Client: How does an antibody grip a site that mixes exposed hydrophobic side chains with charges of both signs? The target is a mannose-6-phosphate isomerase type II C-terminal domain-containing protein.

Target sequence: MNVDSNEKVDRPWGYYINLYGDNNSGYRVKKIVVNVKGKLSLQSHDHRVEHWIIVKGEGRVIVGENCFSVGKGIHIYIPKKALHRIENIGEEDLELIETQIGDYLGEDDIIRYEDIYNRI

Starting Fv: VH: QVQLQQSGAEVKKPGESLKISCKGSGYGSELLWVGWVRQMPGKGLEWMGIIFTVDSKTRYSPSFQGQVTISADKSISTAYMQWSSLKASDTAMYYCARIDVHKKRRGGKLYDALQMIWGQGTMVTVSS VL: DIQMTQSPSTLSASVGDRVTITCRASQSIDVYLAWYQQKPGKAPKLLIYQADTLKSGVPSRFSGSESGTEFTLTISSLQPDDFATYYCQQQYEGPLTFGQGTKLEIK

This is the structural model for those sequences.
């Protein structure tokens, strides 16, 4: 029962679409689209890992201590609790497929580090 | 596990500059958030400011804005506090603290819980 | 800035006593409050965070509670090792201010 399929969720940096899966299946697949000069928040998740596959465009990625550029066909693994962020460094939309795997996939399993910094 | 090692005690004269350090060491030693706390002799704890080491953005308590500079070099897991011209009133113990964040459920709500891990302190004495 | 008013400033007690220390925030801080213990010449030690959660390794005789903007640290049966200065700190909004401290002395 993939009730989240095809739901578009807008964000200041772009949008994502929930494609497959849910908390009951132990996985969720999203398409993420990042506008030119768009940047996701620096974040971590306690209960899931993520796999990113870049399907269009060019990005700069943070995972843990590592910062590197990525393009079409590159896979990025994001362990539980790892800091991560992707930024569009190209001149077209950056598109990636995100697969979440874990025993809890709620949207509230997120620490947004810039938001905390702005408060404290 | 994670330990913060601060630089050694300093004895200085008014008008001198000073830079003290706070280095993360041990298992999981990365510094993401580093706060600084002053304790004047016989007095309480005073929050001075914080740095987010990812982009080196700083935020100071109003009474310390313009009085000190907080910085970091994340490549060596080290944060710094710096005075350009010390005053006798700067005589104090200076603590750094790493701020860890995790999700904590309480009463059906999730919180971004903070825990401070303290360095041992650097005593700074400024006298004529 | 959020002010933390801590009371009492000094508390005299005997081993075995139940003691309470109070902090009042100048505005709502939800449950974002920590309690620290500090002995002379040492860095503060975290006892309690999120108002009521014991840090791992802290004895169960320590407890925290809150009601509105008032926060309480309780030591249920005072031990010799508990004579120290105690601080609260709000962690809701920067600057992350401390209470002025409570010196717990042996009677």
């Amino acid at each position: 029962m993939n009730v989240d399929s095809n739901e578009k969720v807008d964000r200041p940096w772009g949008y994502y679409i929930n494609l497959y899966g849910d908390n009951n299946s132990g996985y969720r697949v999203k398409k993420i689209v990042v506008n030119v000069k768009g940047k996701l928040s620096l974040q971590s998740h306690d209960h899931r890992v993520e796999h990113w596959i870049i399907v269009k465009g060019e990005g700069r990625v943070i995972v843990g201590e590592n910062c590197f550029s990525v393009g079409k066909g590159i896979h990025i693994y994001i362990p539980k609790k790892a800091l991560h962020r992707i930024e569009n460094i190209g001149e077209e939309d950056l598109e990636l497929i995100e697969t979440q795997i874990g025993d809890y996939l709620g949207e509230d399993d997120i620490i947004r580090y810039e938001d905390i910094y702005n408060r404290i | 596990q994670v330990q913060l090692q601060q630089s050694g005690a300093e004895v200085k004269k008014p008008g001198e500059s000073l830079k003290i350090s706070c280095k993360g060491s041990g298992y999981g030693s990365e510094l993401l958030w580093v706060g600084w706390v002053r304790q004047m002799p016989g007095k309480g704890l005073e929050w001075m400011g914080i740095i987010f080491t990812v982009d080196s953005k700083t935020r100071y308590s109003p009474s310390f804005q313009g009085q000190v500079t907080i910085s970091a070099d994340k490549s060596i897991s080290t944060a710094y506090m710096q005075w350009s011209s010390l005053k006798a009133s700067d005589t104090a113990m200076y603590y750094c603290a790493r701020i860890d964040v995790h999700k904590k459920r309480r009463g059906g709500k999730l919180y971004d819980a903070l825990q401070m891990i303290w360095g041992q302190g650097t005593m700074v004495t400024v006298s004529s | 800035d959020i002010q933390m008013t801590q009371s009492p400033s000094t508390l005299s007690a005997s081993v075995g006593d139940r003691v309470t220390i109070t902090c009042r925030a100048s505005q709502s801080i939800d449950v974002y409050l920590a309690w620290y213990q500090q002995k002379p010449g040492k860095a503060p030690k975290l006892l309690i965070y999120q108002a009521d959660t014991l840090k791992s390794g802290v004895p169960s005789r320590f407890s925290g509670s809150e009601s509105g903007t008032e926060f309480t640290l309780t030591i249920s049966s005072l031990q010799p090792d508990d004579f120290a200065t105690y601080y609260c700190q709000q962690q809701y909004e920067g600057p992350l201010t401390f209470g002025q401290g409570t010196k717990l002395e042996i009677k």

Consultant: The structures, and each verdict on binding, are computed rather than measured. Numbering is sequential along each chain. Antibody residues are labelled heavy or light; all others are the target's.

Client: What do heavy K103R and heavy D112Y do to affinity?

Consultant: Predicted affinity decreases. Heavy K103 originally hydrogen-bonds to the I110 backbone, and heavy D112 rests against I116. The variant cannot be placed reliably, so contacts offer no explanation.

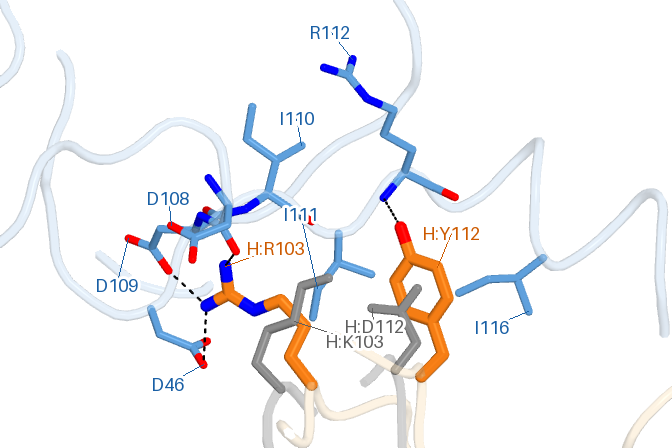
Heavy K103R and heavy D112Y near I110, I111 and I116, with old side chains gray, new ones orange and target residues blue. The close-ups each come from a single predicted structure, whose polar contacts are dashed; the text goes by what most predictions agree on, which may be fewer bonds.

Client: Does the variant with heavy W33L and light E93D bind more tightly?

Consultant: Yes, as modelled, and it becomes the working design. Heavy W33 touches Y113, I116, Y117 and I120; leucine keeps only Y117. However, heavy L32, heavy F52 and heavy I99 gain contacts, so less bulk may let neighbours settle. Light 93 stays peripheral, though neither swap is tested alone.

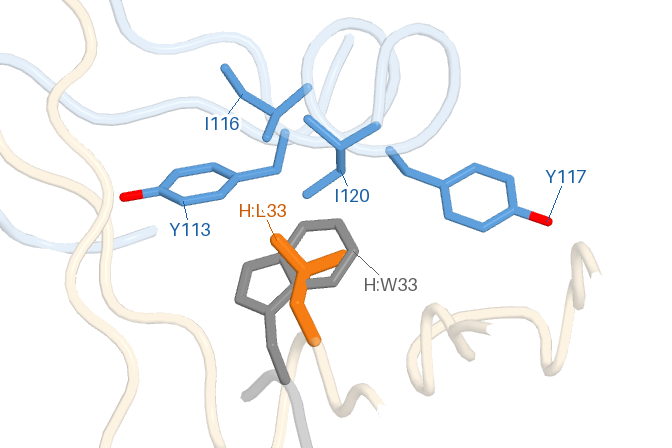
Heavy W33L beside Y113, I116, Y117 and I120.

Client: How do heavy V54F and heavy R59E compare?

Consultant: They probably underperform the working design. Phenylalanine reaches L42 and I62, but glutamate loses arginine's hydrogen bond to the Y117 backbone and its contact with N118, which may outweigh the added packing.

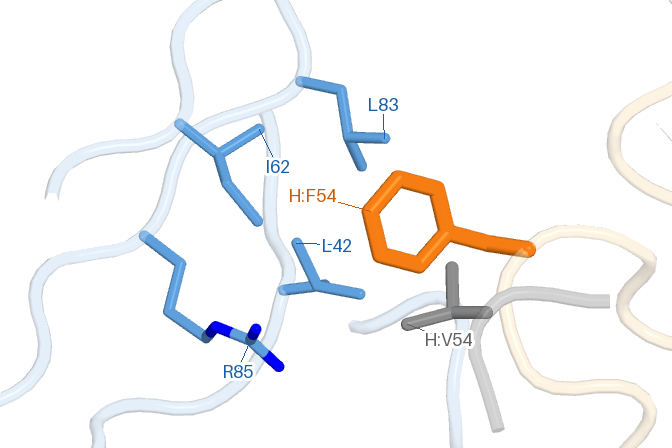
Heavy V54F near L42 and I62.

Client: After heavy L32G and heavy L33I, is binding more or less avid?

Consultant: Less avid, the prediction suggests. Glycine gives up leucine's contacts with L42, L83 and Y113, heavy 33 trades Y117 for I120, and the antibody shifts, perhaps for want of a hydrophobic anchor.

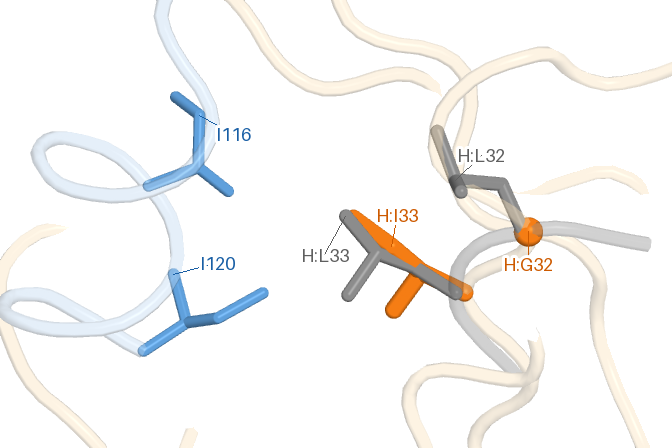
Heavy L32G and heavy L33I near I116 and I120, with the old binder overlaid on the new pose.

Client: What is the effect of heavy K57L with heavy R59A?

Consultant: Computed affinity falls. Both positions lose hydrogen bonds to Y117, and alanine scarcely reaches it. New salt bridges elsewhere, to R85 and D108, apparently fail to compensate.

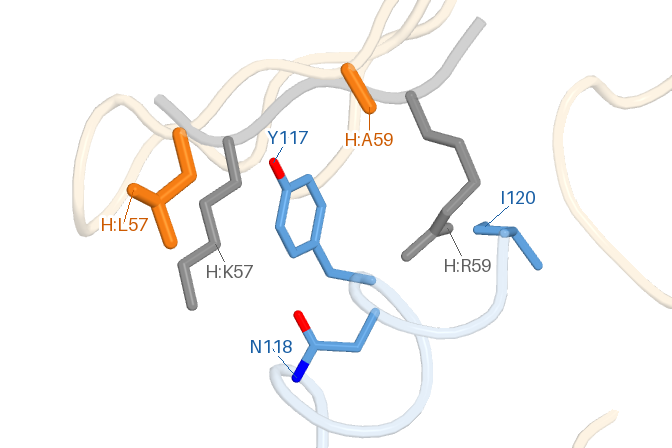
Heavy K57L and heavy R59A around Y117 and N118.

Client: Does light G94Y tighten binding?

Consultant: No, it is predicted to loosen it. The backbone hydrogen bond with R119 survives and tyrosine adds contact with I120, but heavy K57 and heavy K103 lose hydrogen bonds. The ring may nudge the interface out of alignment.

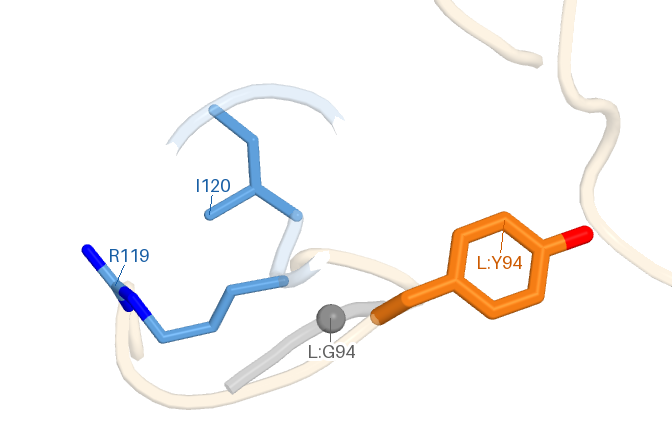
Light G94Y beside R119 and I120.

Client: How does heavy F52W fare?

Consultant: It probably underperforms by a wide margin. Tryptophan retains L42, Y113 and Y117 but loses E114, which pairs with heavy K57 instead. That hardly explains so large a drop; the bigger ring may crowd the site.

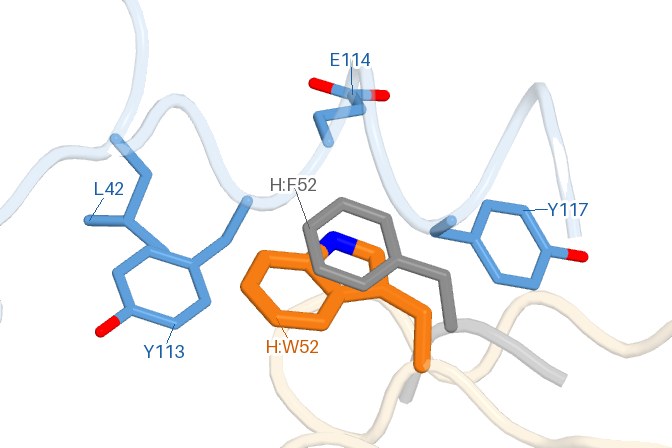
Heavy F52W among L42, Y113, E114 and Y117.

Client: With heavy V54T and light Y92E, does it bind more or less avidly?

Consultant: Less avidly in the model, although glutamate keeps the backbone hydrogen bond to R119 and adds a salt bridge. Heavy 54 still only grazes L42 and R85, while heavy F52 loses L42. An exposed charge pair may not repay lost hydrophobic packing.

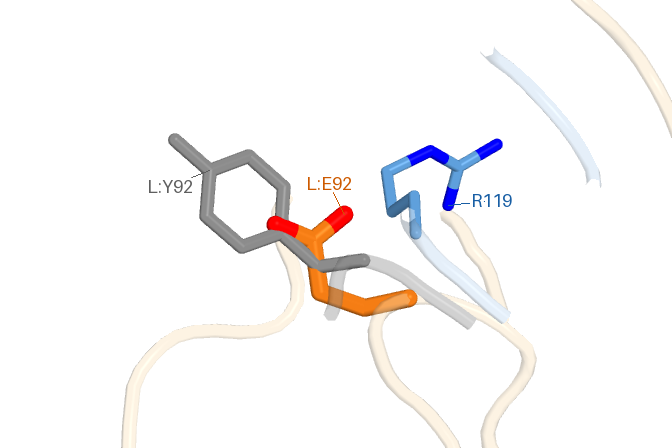
Light Y92E beside R119.

Client: How does affinity respond to heavy L32F and light Y92K?

Consultant: It is expected to decrease. Phenylalanine holds L83 but loses L42 and Y113. Lysine preserves the backbone bond to R119, so poorer fit at heavy 32 is a plausible, unproven cause.

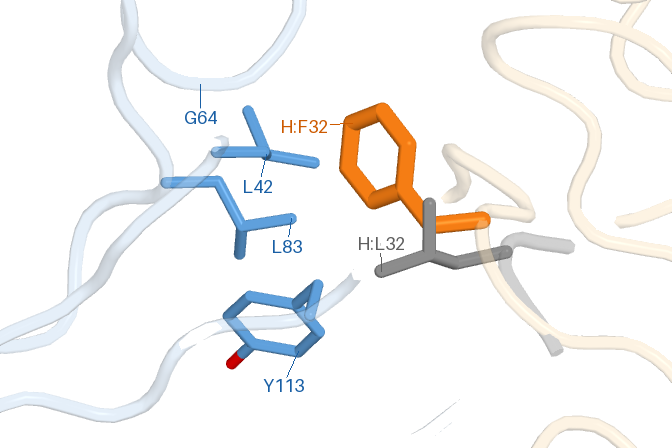
Heavy L32F near L42, L83 and Y113.

Client: Does heavy F52L give a tighter binder?

Consultant: Yes, by prediction, and the working design takes it up. Of the ring's contacts, leucine keeps only Y117, but heavy V54 now meets L42 and heavy D55 forms salt bridges with K39 and R85. Given the tryptophan result, a smaller side chain seems to let this loop seat better.

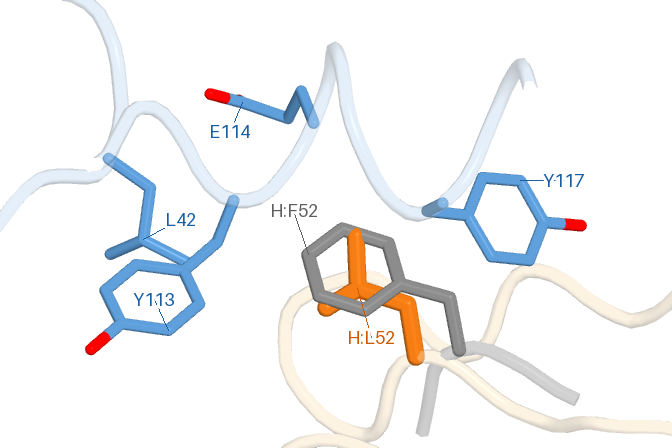
Heavy F52L among L42, Y113, E114 and Y117.

Client: How do heavy I50N and light Y92N measure up?

Consultant: They probably fall short of the working design. Heavy 50 loses Y117 and heavy L114 loses I120, while light 92 keeps its backbone bond. A polar amide likely suits that hydrophobic patch less than isoleucine does.

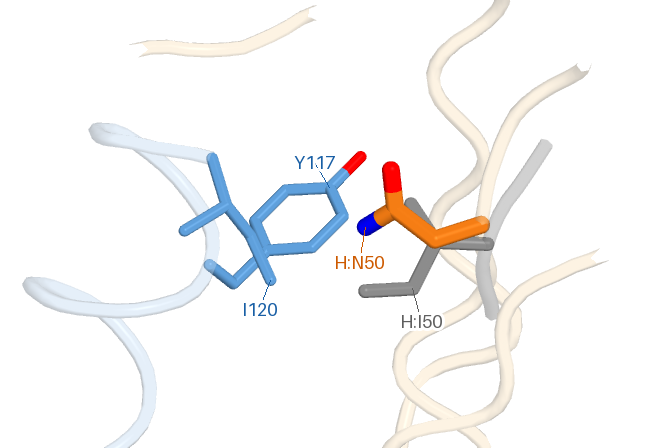
Heavy I50N near Y117 and I120.

Client: Is binding more or less avid after heavy E30T and light D93Q?

Consultant: More avid, as computed, and both join the working design. Threonine replaces a carboxylate close to E65 with a hydrogen bond to it, plausibly relieving repulsion. Light 93 remains marginal, though its share cannot be separated.

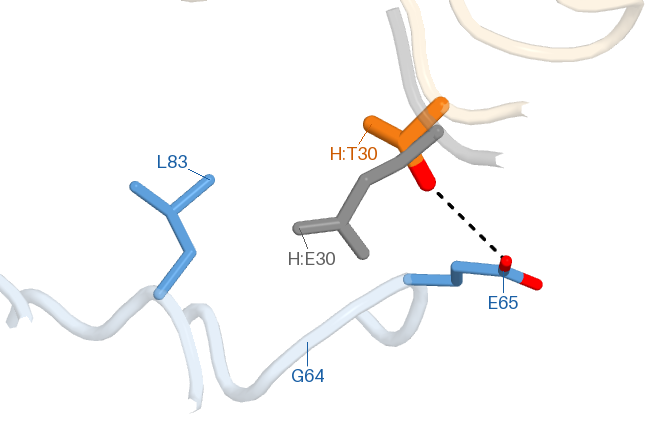
Heavy E30T near G64, E65 and L83.

Client: What does light Q93K do?

Consultant: It has no discernible effect on predicted affinity, so glutamine stays. Both side chains merely brush R119 and I120.

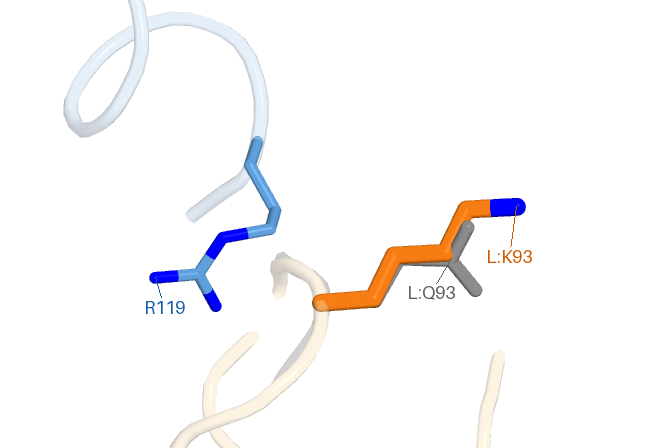
Light Q93K beside R119.

Client: Does the heavy K104L variant hold on more tightly?

Consultant: No, about as tightly in the model, so lysine stays. Neither residue makes lasting contact with the target.

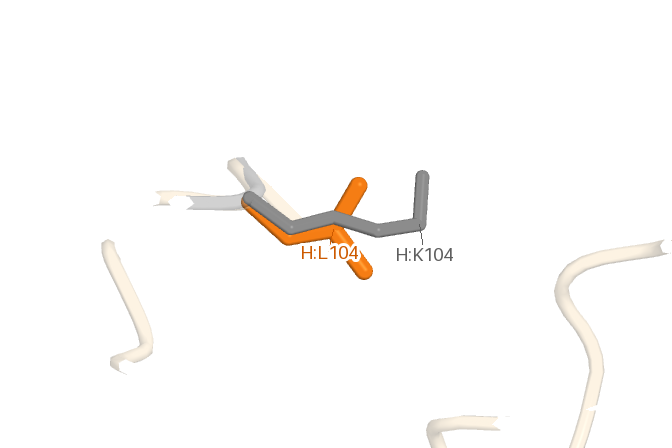
Heavy K104L, with no target residue close enough to draw.

Client: How do heavy T58G and heavy L110W compare?

Consultant: They probably underperform badly. Tryptophan adds a hydrogen bond to D108, but heavy 58 loses its backbone bond to Y117, and heavy D55 loses its salt bridges. Glycine's flexibility may unsettle heavy CDR2, though either swap could be responsible.

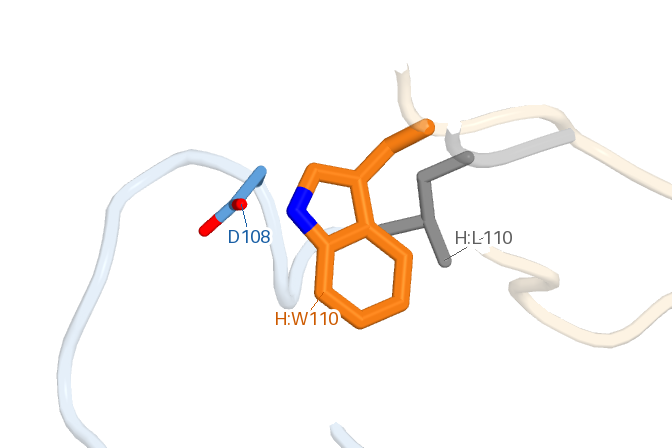
Heavy L110W beside D108.

Client: Which design comes out best?

Consultant: The one carrying heavy E30T, heavy W33L, heavy F52L and light E93Q. It is predicted to be far better than the start, with a confidently modelled interface.

Final Fv: VH: QVQLQQSGAEVKKPGESLKISCKGSGYGSTLLLVGWVRQMPGKGLEWMGIILTVDSKTRYSPSFQGQVTISADKSISTAYMQWSSLKASDTAMYYCARIDVHKKRRGGKLYDALQMIWGQGTMVTVSS VL: DIQMTQSPSTLSASVGDRVTITCRASQSIDVYLAWYQQKPGKAPKLLIYQADTLKSGVPSRFSGSESGTEFTLTISSLQPDDFATYYCQQQYQGPLTFGQGTKLEIK

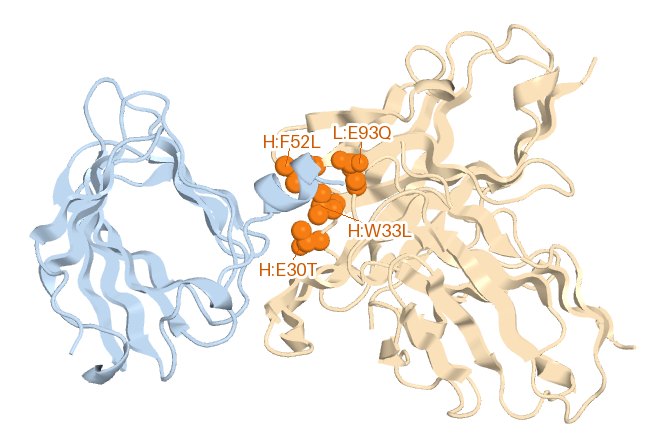
The final complex, target pale blue and binder pale orange, with side chains changed from the start as orange spheres.

Client: What does this target want from a binder?

Consultant: The predictions favor moderate aliphatic side chains against L42, L83, Y113, Y117 and I120: leucine at heavy 32, 33 and 52, isoleucine at heavy 50 and valine at heavy 54.

Around them, they favor neutral, polar heavy T30 beside E65, acidic heavy D55 against K39 and R85, and heavy R59 and heavy K103 donating hydrogen bonds to the target backbone. The backbones of heavy 57 and 58 hold Y117, while those of light 91, 92 and 94 hold R119.

They disfavor tryptophan at heavy 52 and tyrosine at light 94. Paired swaps also caution, less conclusively, against glycine at heavy 32 or 58, a ring at heavy 32 and polarity at heavy 50. Avoid buying a new contact at the cost of the hydrogen bonds to Y117.